The binder covers a mostly helical surface, with some adjoining loop residues, on an anti-sigma factor antagonist from Amycolatopsis. It is a nanobody, and its three binding loops are CDR1, CDR2 and CDR3.

Target sequence: MSQPPGSLKLETTWPQDGLAVVVVGGDLDMLTAPRLRGVLDELLARSPKAIVVDLTSVEFLGSAGLAALMRAHEQAGDVRLRIVAPAREVHRAFTVTGLDEVLALYPTREAALTAV

Starting nanobody: DVQLVESGGGLVNPGGSLRLSCAASGRTFSIYGMGWFRQAPGKEREFVVAITISGRTKDAVSLEGRFTISRDNAKNTVYLQINSLRPEDTAVYYCASQDLAKLNLDNWGVRFDYWGQGTLVTVSS

Numbering runs sequentially along each chain. All structures here are computed, so every effect on binding is a prediction, not a measurement. Each round makes substitutions in the parent, the best design so far, which is replaced only when a variant outperforms it.

## Round 1

Problem: Is S54Y-style enlargement harmful here: does S54→Y + K102→S make the binder less effective in the model? Binder S54 in CDR2 rests against target G98, and K102 in CDR3 grazes target S63.

Solution: Yes, far less effective, and the model cannot place it reliably. A ring may not fit where serine lies close to the target's backbone, though either substitution could be responsible.

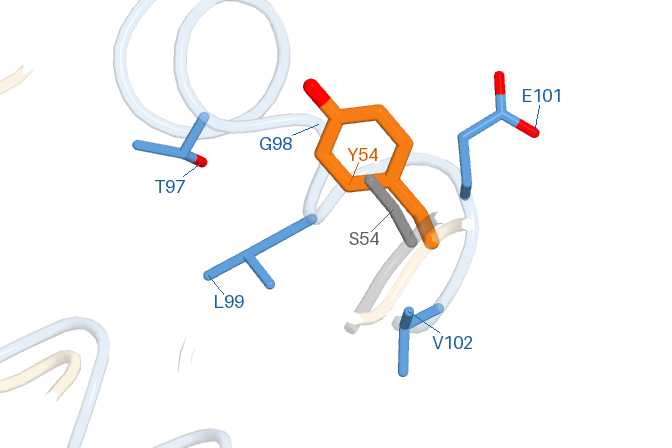
S54→Y near target T97, G98 and L99, with the old side chain gray, the new one orange and target residues blue. Here and below, any dashes link polar atoms that lie close in one sampled model; the discussion ignores those that don't recur across predictions.

## Round 2

Problem: Does T28→H + F29→H compromise predicted recognition? In CDR1, T28 has no lasting contact, while F29 lies against target R71 and E74.

Solution: Yes, severely, leaving the binding position uncertain. Histidine is smaller and more polar than phenylalanine, and may cover those long target side chains less well.

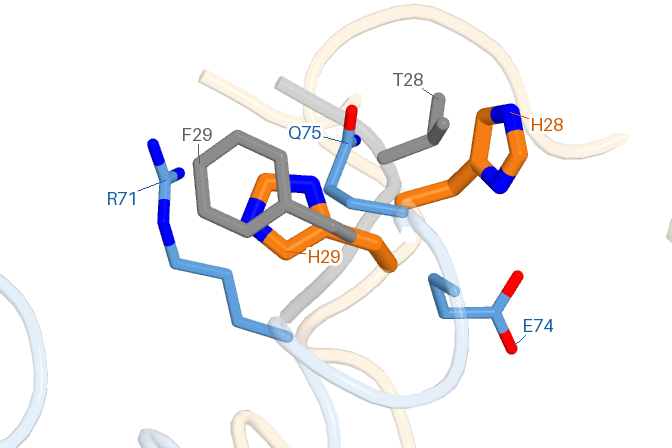
T28→H + F29→H near target R71, E74 and Q75.

## Round 3

Problem: Would ordering S54→F + L103→Y give a better predicted binder? Binder S54 meets target G98, and L103 in CDR3 brushes target S63.

Solution: No, a much worse one, with no dependable placement. A second ring at position 54 strengthens the suspicion of crowding, without clearing L103→Y.

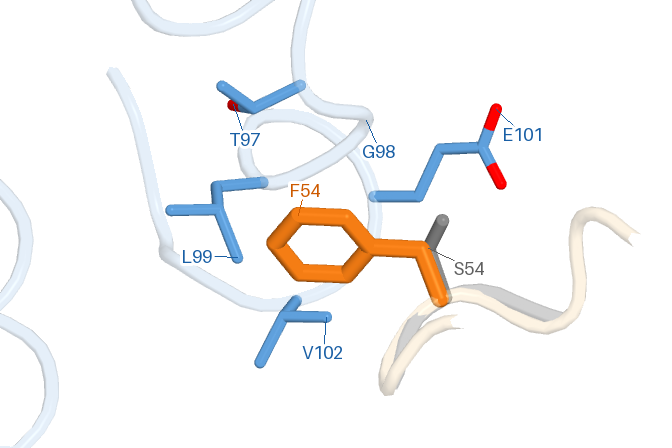
S54→F overlaid on the parent's pose, near target T97, G98 and L99.

## Round 4

Problem: Is predicted binding increased, decreased or unchanged by K102→T + L105→D? Binder K102 skims target S63, and L105 in CDR3 leans on target T97.

Solution: Greatly decreased, and no convincing complex forms. Putting a charge in place of a nonpolar contact is a plausible cost, but both variants lacking K102 fare badly too.

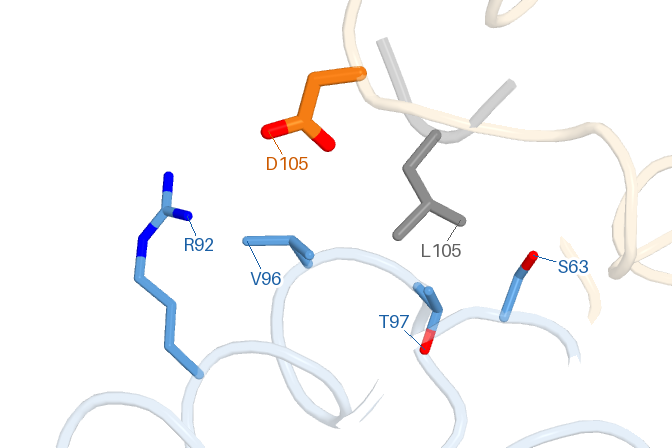
L105→D near target S63, V96 and T97.

## Round 5

Problem: Is the Y32→L + L103→R variant expected to keep, gain or lose binding? Binder Y32 in CDR1 presses on target T97 and hydrogen-bonds to its backbone; L103 lightly touches target S63.

Solution: It is likely to lose a great deal, and its orientation is unresolved. Leucine may not replace the ring's flat surface, and arginine adds a charge at the interface's edge.

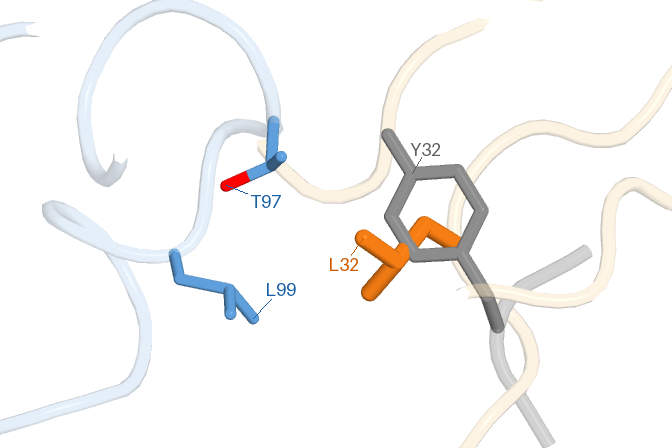
Y32→L near target T97 and L99.

## Round 6

Problem: What does Y32→M + I53→R + L100→M + A101→D predict for target engagement? Binder Y32 holds target T97, and I53 grazes target M70, L99 and V102. In CDR3, L100 nestles among target L66, A67, M70 and L99, while A101's backbone hydrogen-bonds to target S63.

Solution: Probably much weaker engagement, with no settled fit. New charges beside a greasy patch could be costly, but the substitutions cannot be separated.

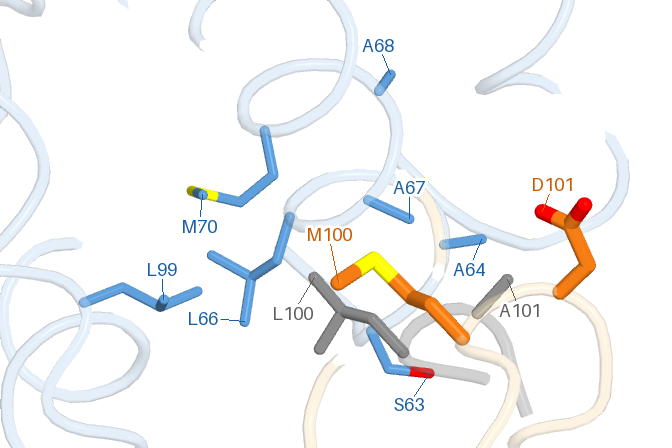
L100→M + A101→D overlaid on the parent's pose, near target S63, L66, A67, M70 and L99.

## Round 7

Problem: Is Y32→N + A101→L expected to render the binder less effective? Binder Y32 contacts target T97, and A101's backbone bonds to target S63.

Solution: Yes, by a wide margin, and the docking is unreliable. Leucine could keep the backbone bond, so the lost ring is a suspect, although leucine's shape may also matter.

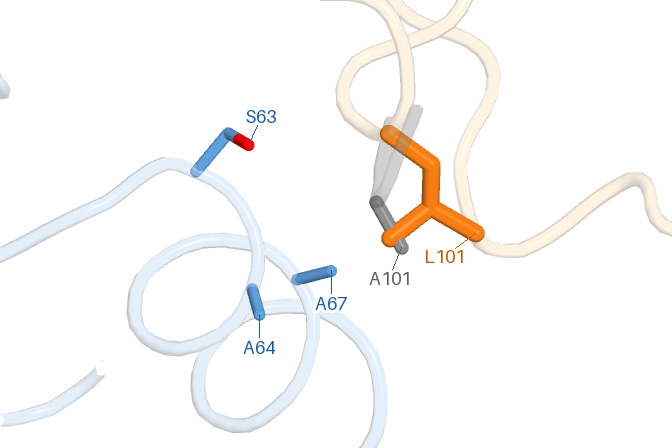
A101→L near target S63, A64 and A67.

## Round 8

Problem: Does F29→N + Y32→M + R56→K + L103→M compromise modelled recognition? Binder F29 covers target R71 and E74, Y32 meets target T97, and L103 brushes target S63. In CDR2, R56 hydrogen-bonds to the backbone of target T95 and V96.

Solution: Yes, badly; no trustworthy arrangement emerges. Both CDR1 rings go, and lysine lacks arginine's broad hydrogen-bonding group. Any of these losses might contribute.

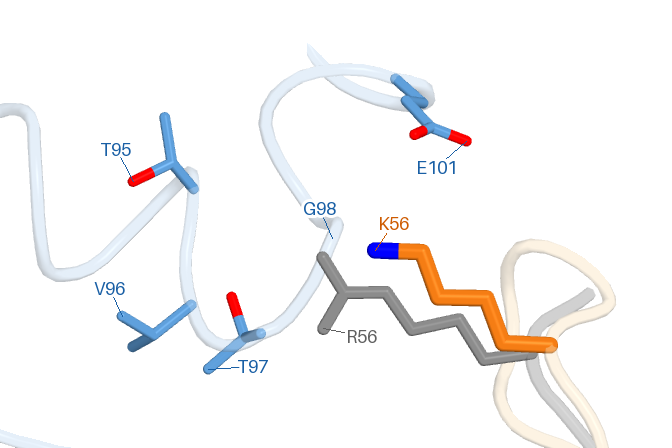
R56→K overlaid on the parent's pose, near target T95, V96 and E101.

## Round 9

Problem: Would F29→L + Y32→V + L103→P + L105→I be a better binder to order, by prediction? Binder F29 lies on target R71 and E74, Y32 and L105 on target T97, and L103 just reaches target S63.

Solution: No, a far worse one that the model cannot position. Nonpolar character alone seems insufficient: the rings may matter, or proline may distort CDR3.

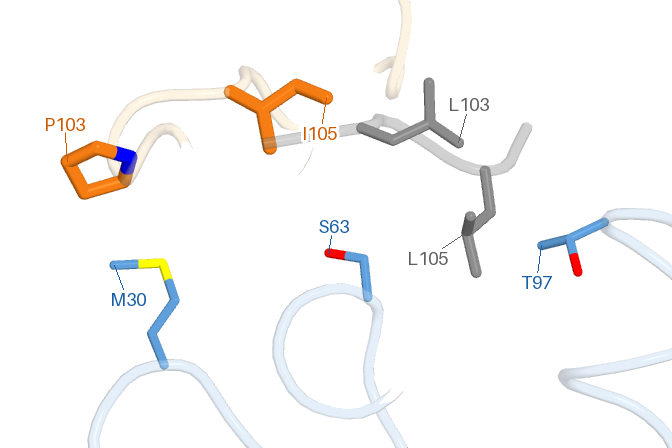
L103→P + L105→I overlaid on the parent's pose, near target M30, S63 and T97.

## Round 10

Problem: Does F29→Y + Y32→F increase, decrease or leave unchanged the computed binding? Binder F29 rests on target R71 and E74; Y32 rests on target T97 and bonds to its backbone.

Solution: It increases, and this variant becomes the parent. Y29 keeps the packing and adds a hydrogen bond to target R71, which may explain the gain. F32 stays on target T97 without the bond, suggesting that the ring matters more than the hydroxyl.

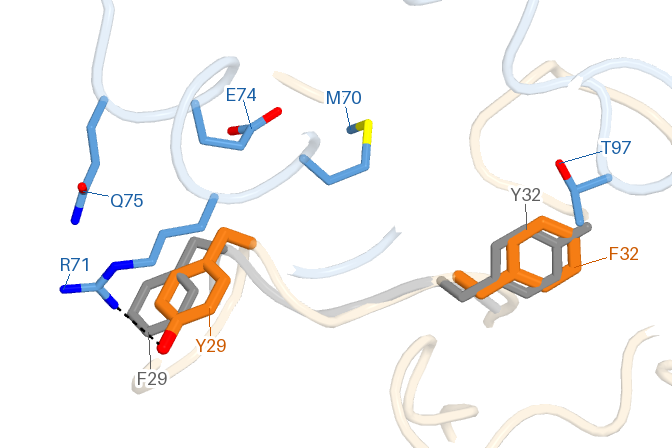
F29→Y + Y32→F near target R71, E74 and T97.

## Round 11

Problem: Should we expect F32→Y + L103→P to keep, gain or lose binding? Binder F32 sits on target T97, and L103's backbone now hydrogen-bonds to target S63.

Solution: A large loss is likely, with no clear docking position. Tyrosine is the starting residue, so suspicion falls on proline, which restricts the loop and has no backbone NH to donate.

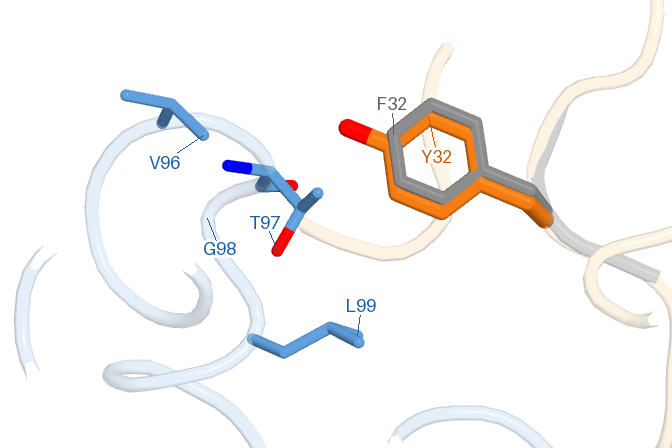
F32→Y overlaid on the parent's pose, near target V96, T97 and G98.

## Round 12

Problem: Predict the consequence of N104→D + W108→L for engagement. In CDR3, N104 makes no persistent contact, and W108 hydrogen-bonds to the backbone of target V96.

Solution: Probably stronger engagement, and both substitutions are carried forward. D104 still has no regular partner, and L108 only grazes target V96 and T97. These contacts do not explain the gain.

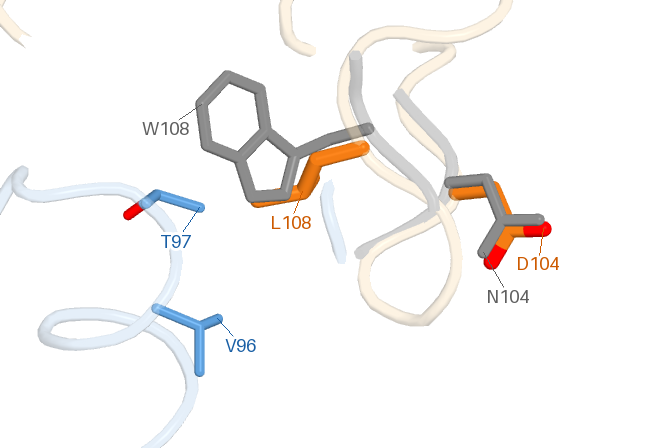
N104→D + W108→L near target V96 and T97.

## Round 13

Problem: Does I53→V + R111→H render the modelled binder less effective? Binder I53 brushes target M70 and L99; R111 in CDR3 has no stable contact.

Solution: No, it is about equally effective, so the parent stays. V53 skims the same residues plus target V102, and H111 remains unengaged. Neither position seems to contribute much.

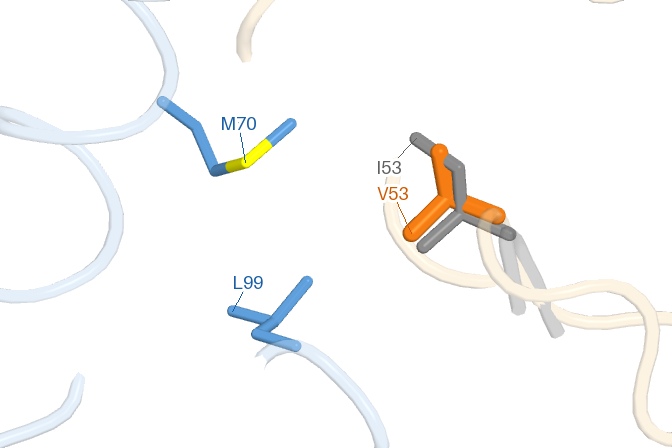
I53→V near target M70 and L99.

## Round 14

Problem: Does R56→L + L100→F + L105→I + D106→T compromise predicted recognition? Binder R56 bonds to the backbone of target T95 and V96 and forms a salt bridge with target E101. L100 fills the patch around target M70, L105 now lies on target G62, S63 and L66, and D106 grazes target R92.

Solution: Yes, heavily, and its placement is doubtful. Leucine cannot make arginine's polar bonds and phenylalanine may overfill the patch, though neither effect is isolated.

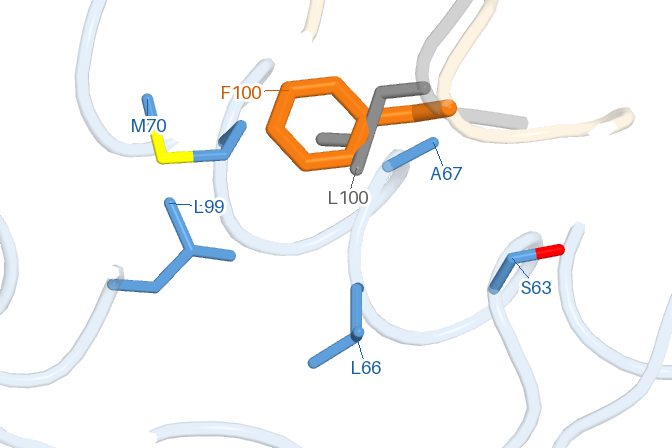
L100→F near target L66, A67, M70 and L99.

## Round 15

Problem: Would ordering F32→Y + D106→L + L108→P + R111→N give a better predicted binder? Binder F32 leans on target T97, D106 brushes target R92, L108 skims target V96 and T97, and R111 has no steady partner.

Solution: No, a roughly equivalent one, which is not kept. Y32 regains the bond to target T97's backbone, P108 grazes target V96, and L106 and N111 make no lasting contact. Either ring seems acceptable at 32, further implicating L103→P in round 11.

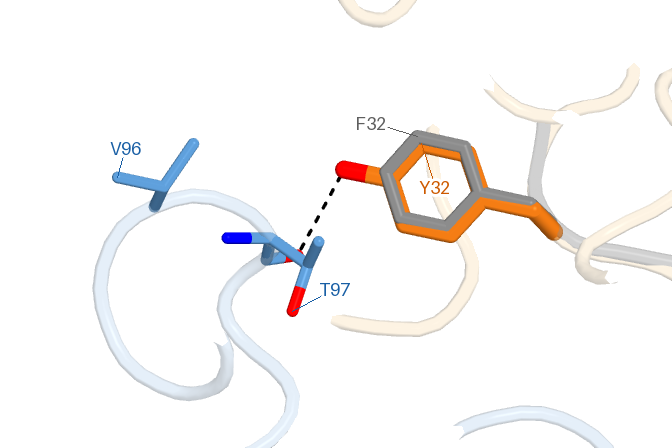
F32→Y near target V96 and T97.

## Round 16

Problem: Classify predicted binding after I53→V + T57→I + A101→I + R111→H as increased, decreased or unchanged. Binder I53 grazes target M70 and L99, and A101's backbone bonds to target S63. T57 in CDR2 and R111 lack regular contacts.

Solution: Increased, making this the parent. I101 keeps the backbone bond and adds packing against target M30 and A67. V53 touches only lightly, and I57 and H111 stay unengaged. Elsewhere, binder T28 gains a hydrogen bond to target E74 and L100's backbone one to target S63, while Y29 loses its bond to target R71.

Since I53→V + R111→H is neutral in round 13, A101→I is the likeliest contributor, though T57→I cannot be excluded. Leucine's poor showing at 101 in round 7 may reflect its different branching or the accompanying Y32→N.

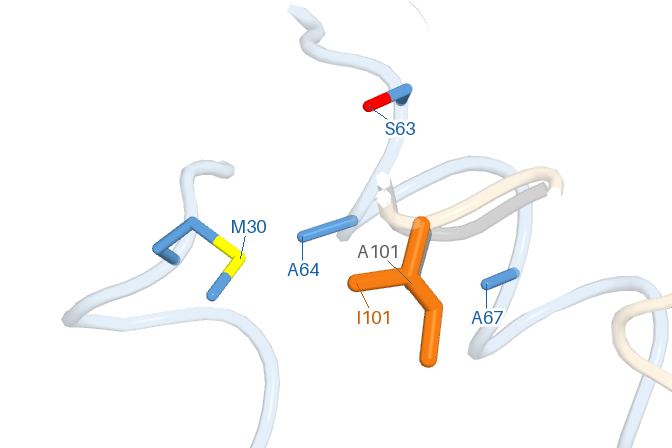
A101→I near target M30, S63 and A67.

## Round 17

Problem: Is Y29→M + L103→M expected to keep, gain or lose binding? Binder Y29 covers target A67, R71 and E74, and its backbone bonds to that glutamate. L103's backbone bonds to target S63.

Solution: It is likely to lose much of it, and the model finds no reliable fit. Methionine could keep both backbone bonds, so the missing ring or a shift in CDR3 may be responsible.

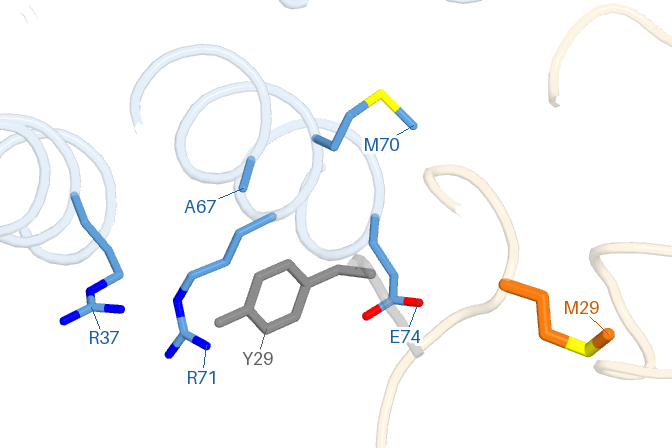
Y29→M overlaid on the parent's pose, near target A67, R71 and E74.

## What the target wants

The best design comes from round 16 and carries F29→Y + Y32→F + I53→V + T57→I + A101→I + N104→D + W108→L + R111→H. It is predicted to bind far better than the start, with moderate confidence in the interface.

Final nanobody: DVQLVESGGGLVNPGGSLRLSCAASGRTYSIFGMGWFRQAPGKEREFVVAITVSGRIKDAVSLEGRFTISRDNAKNTVYLQINSLRPEDTAVYYCASQDLIKLDLDNLGVHFDYWGQGTLVTVSS

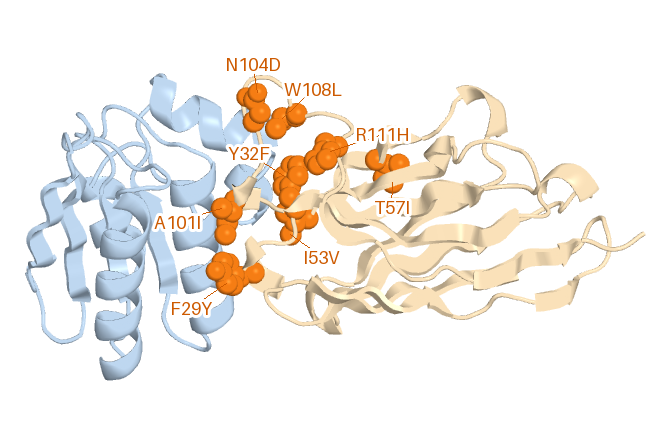
The final complex, with the target pale blue, the binder pale orange and side chains that differ from the start as orange spheres.

The predictions favor a nonpolar CDR3 face: binder L100 on target L66, A67, M70 and L99, I101 on target M30 and A67, and L105 on target G62, S63 and L66. The backbone of binder residues 100, 101 and 103 anchors this face to target S63. They also favor tyrosine at binder 29 over target R71 and E74, phenylalanine or tyrosine at 32 on target T97, a small serine at 54 against target G98, and arginine at 56 for the backbone of target T95 and V96. Binder positions 106, 108 and 111 appear more forgiving.

Because substitutions always come in groups, the warnings are inferences. The predictions argue against losing either CDR1 ring, putting a ring at 54, replacing R56, K102, L100 or L105, and changing L103, especially to proline.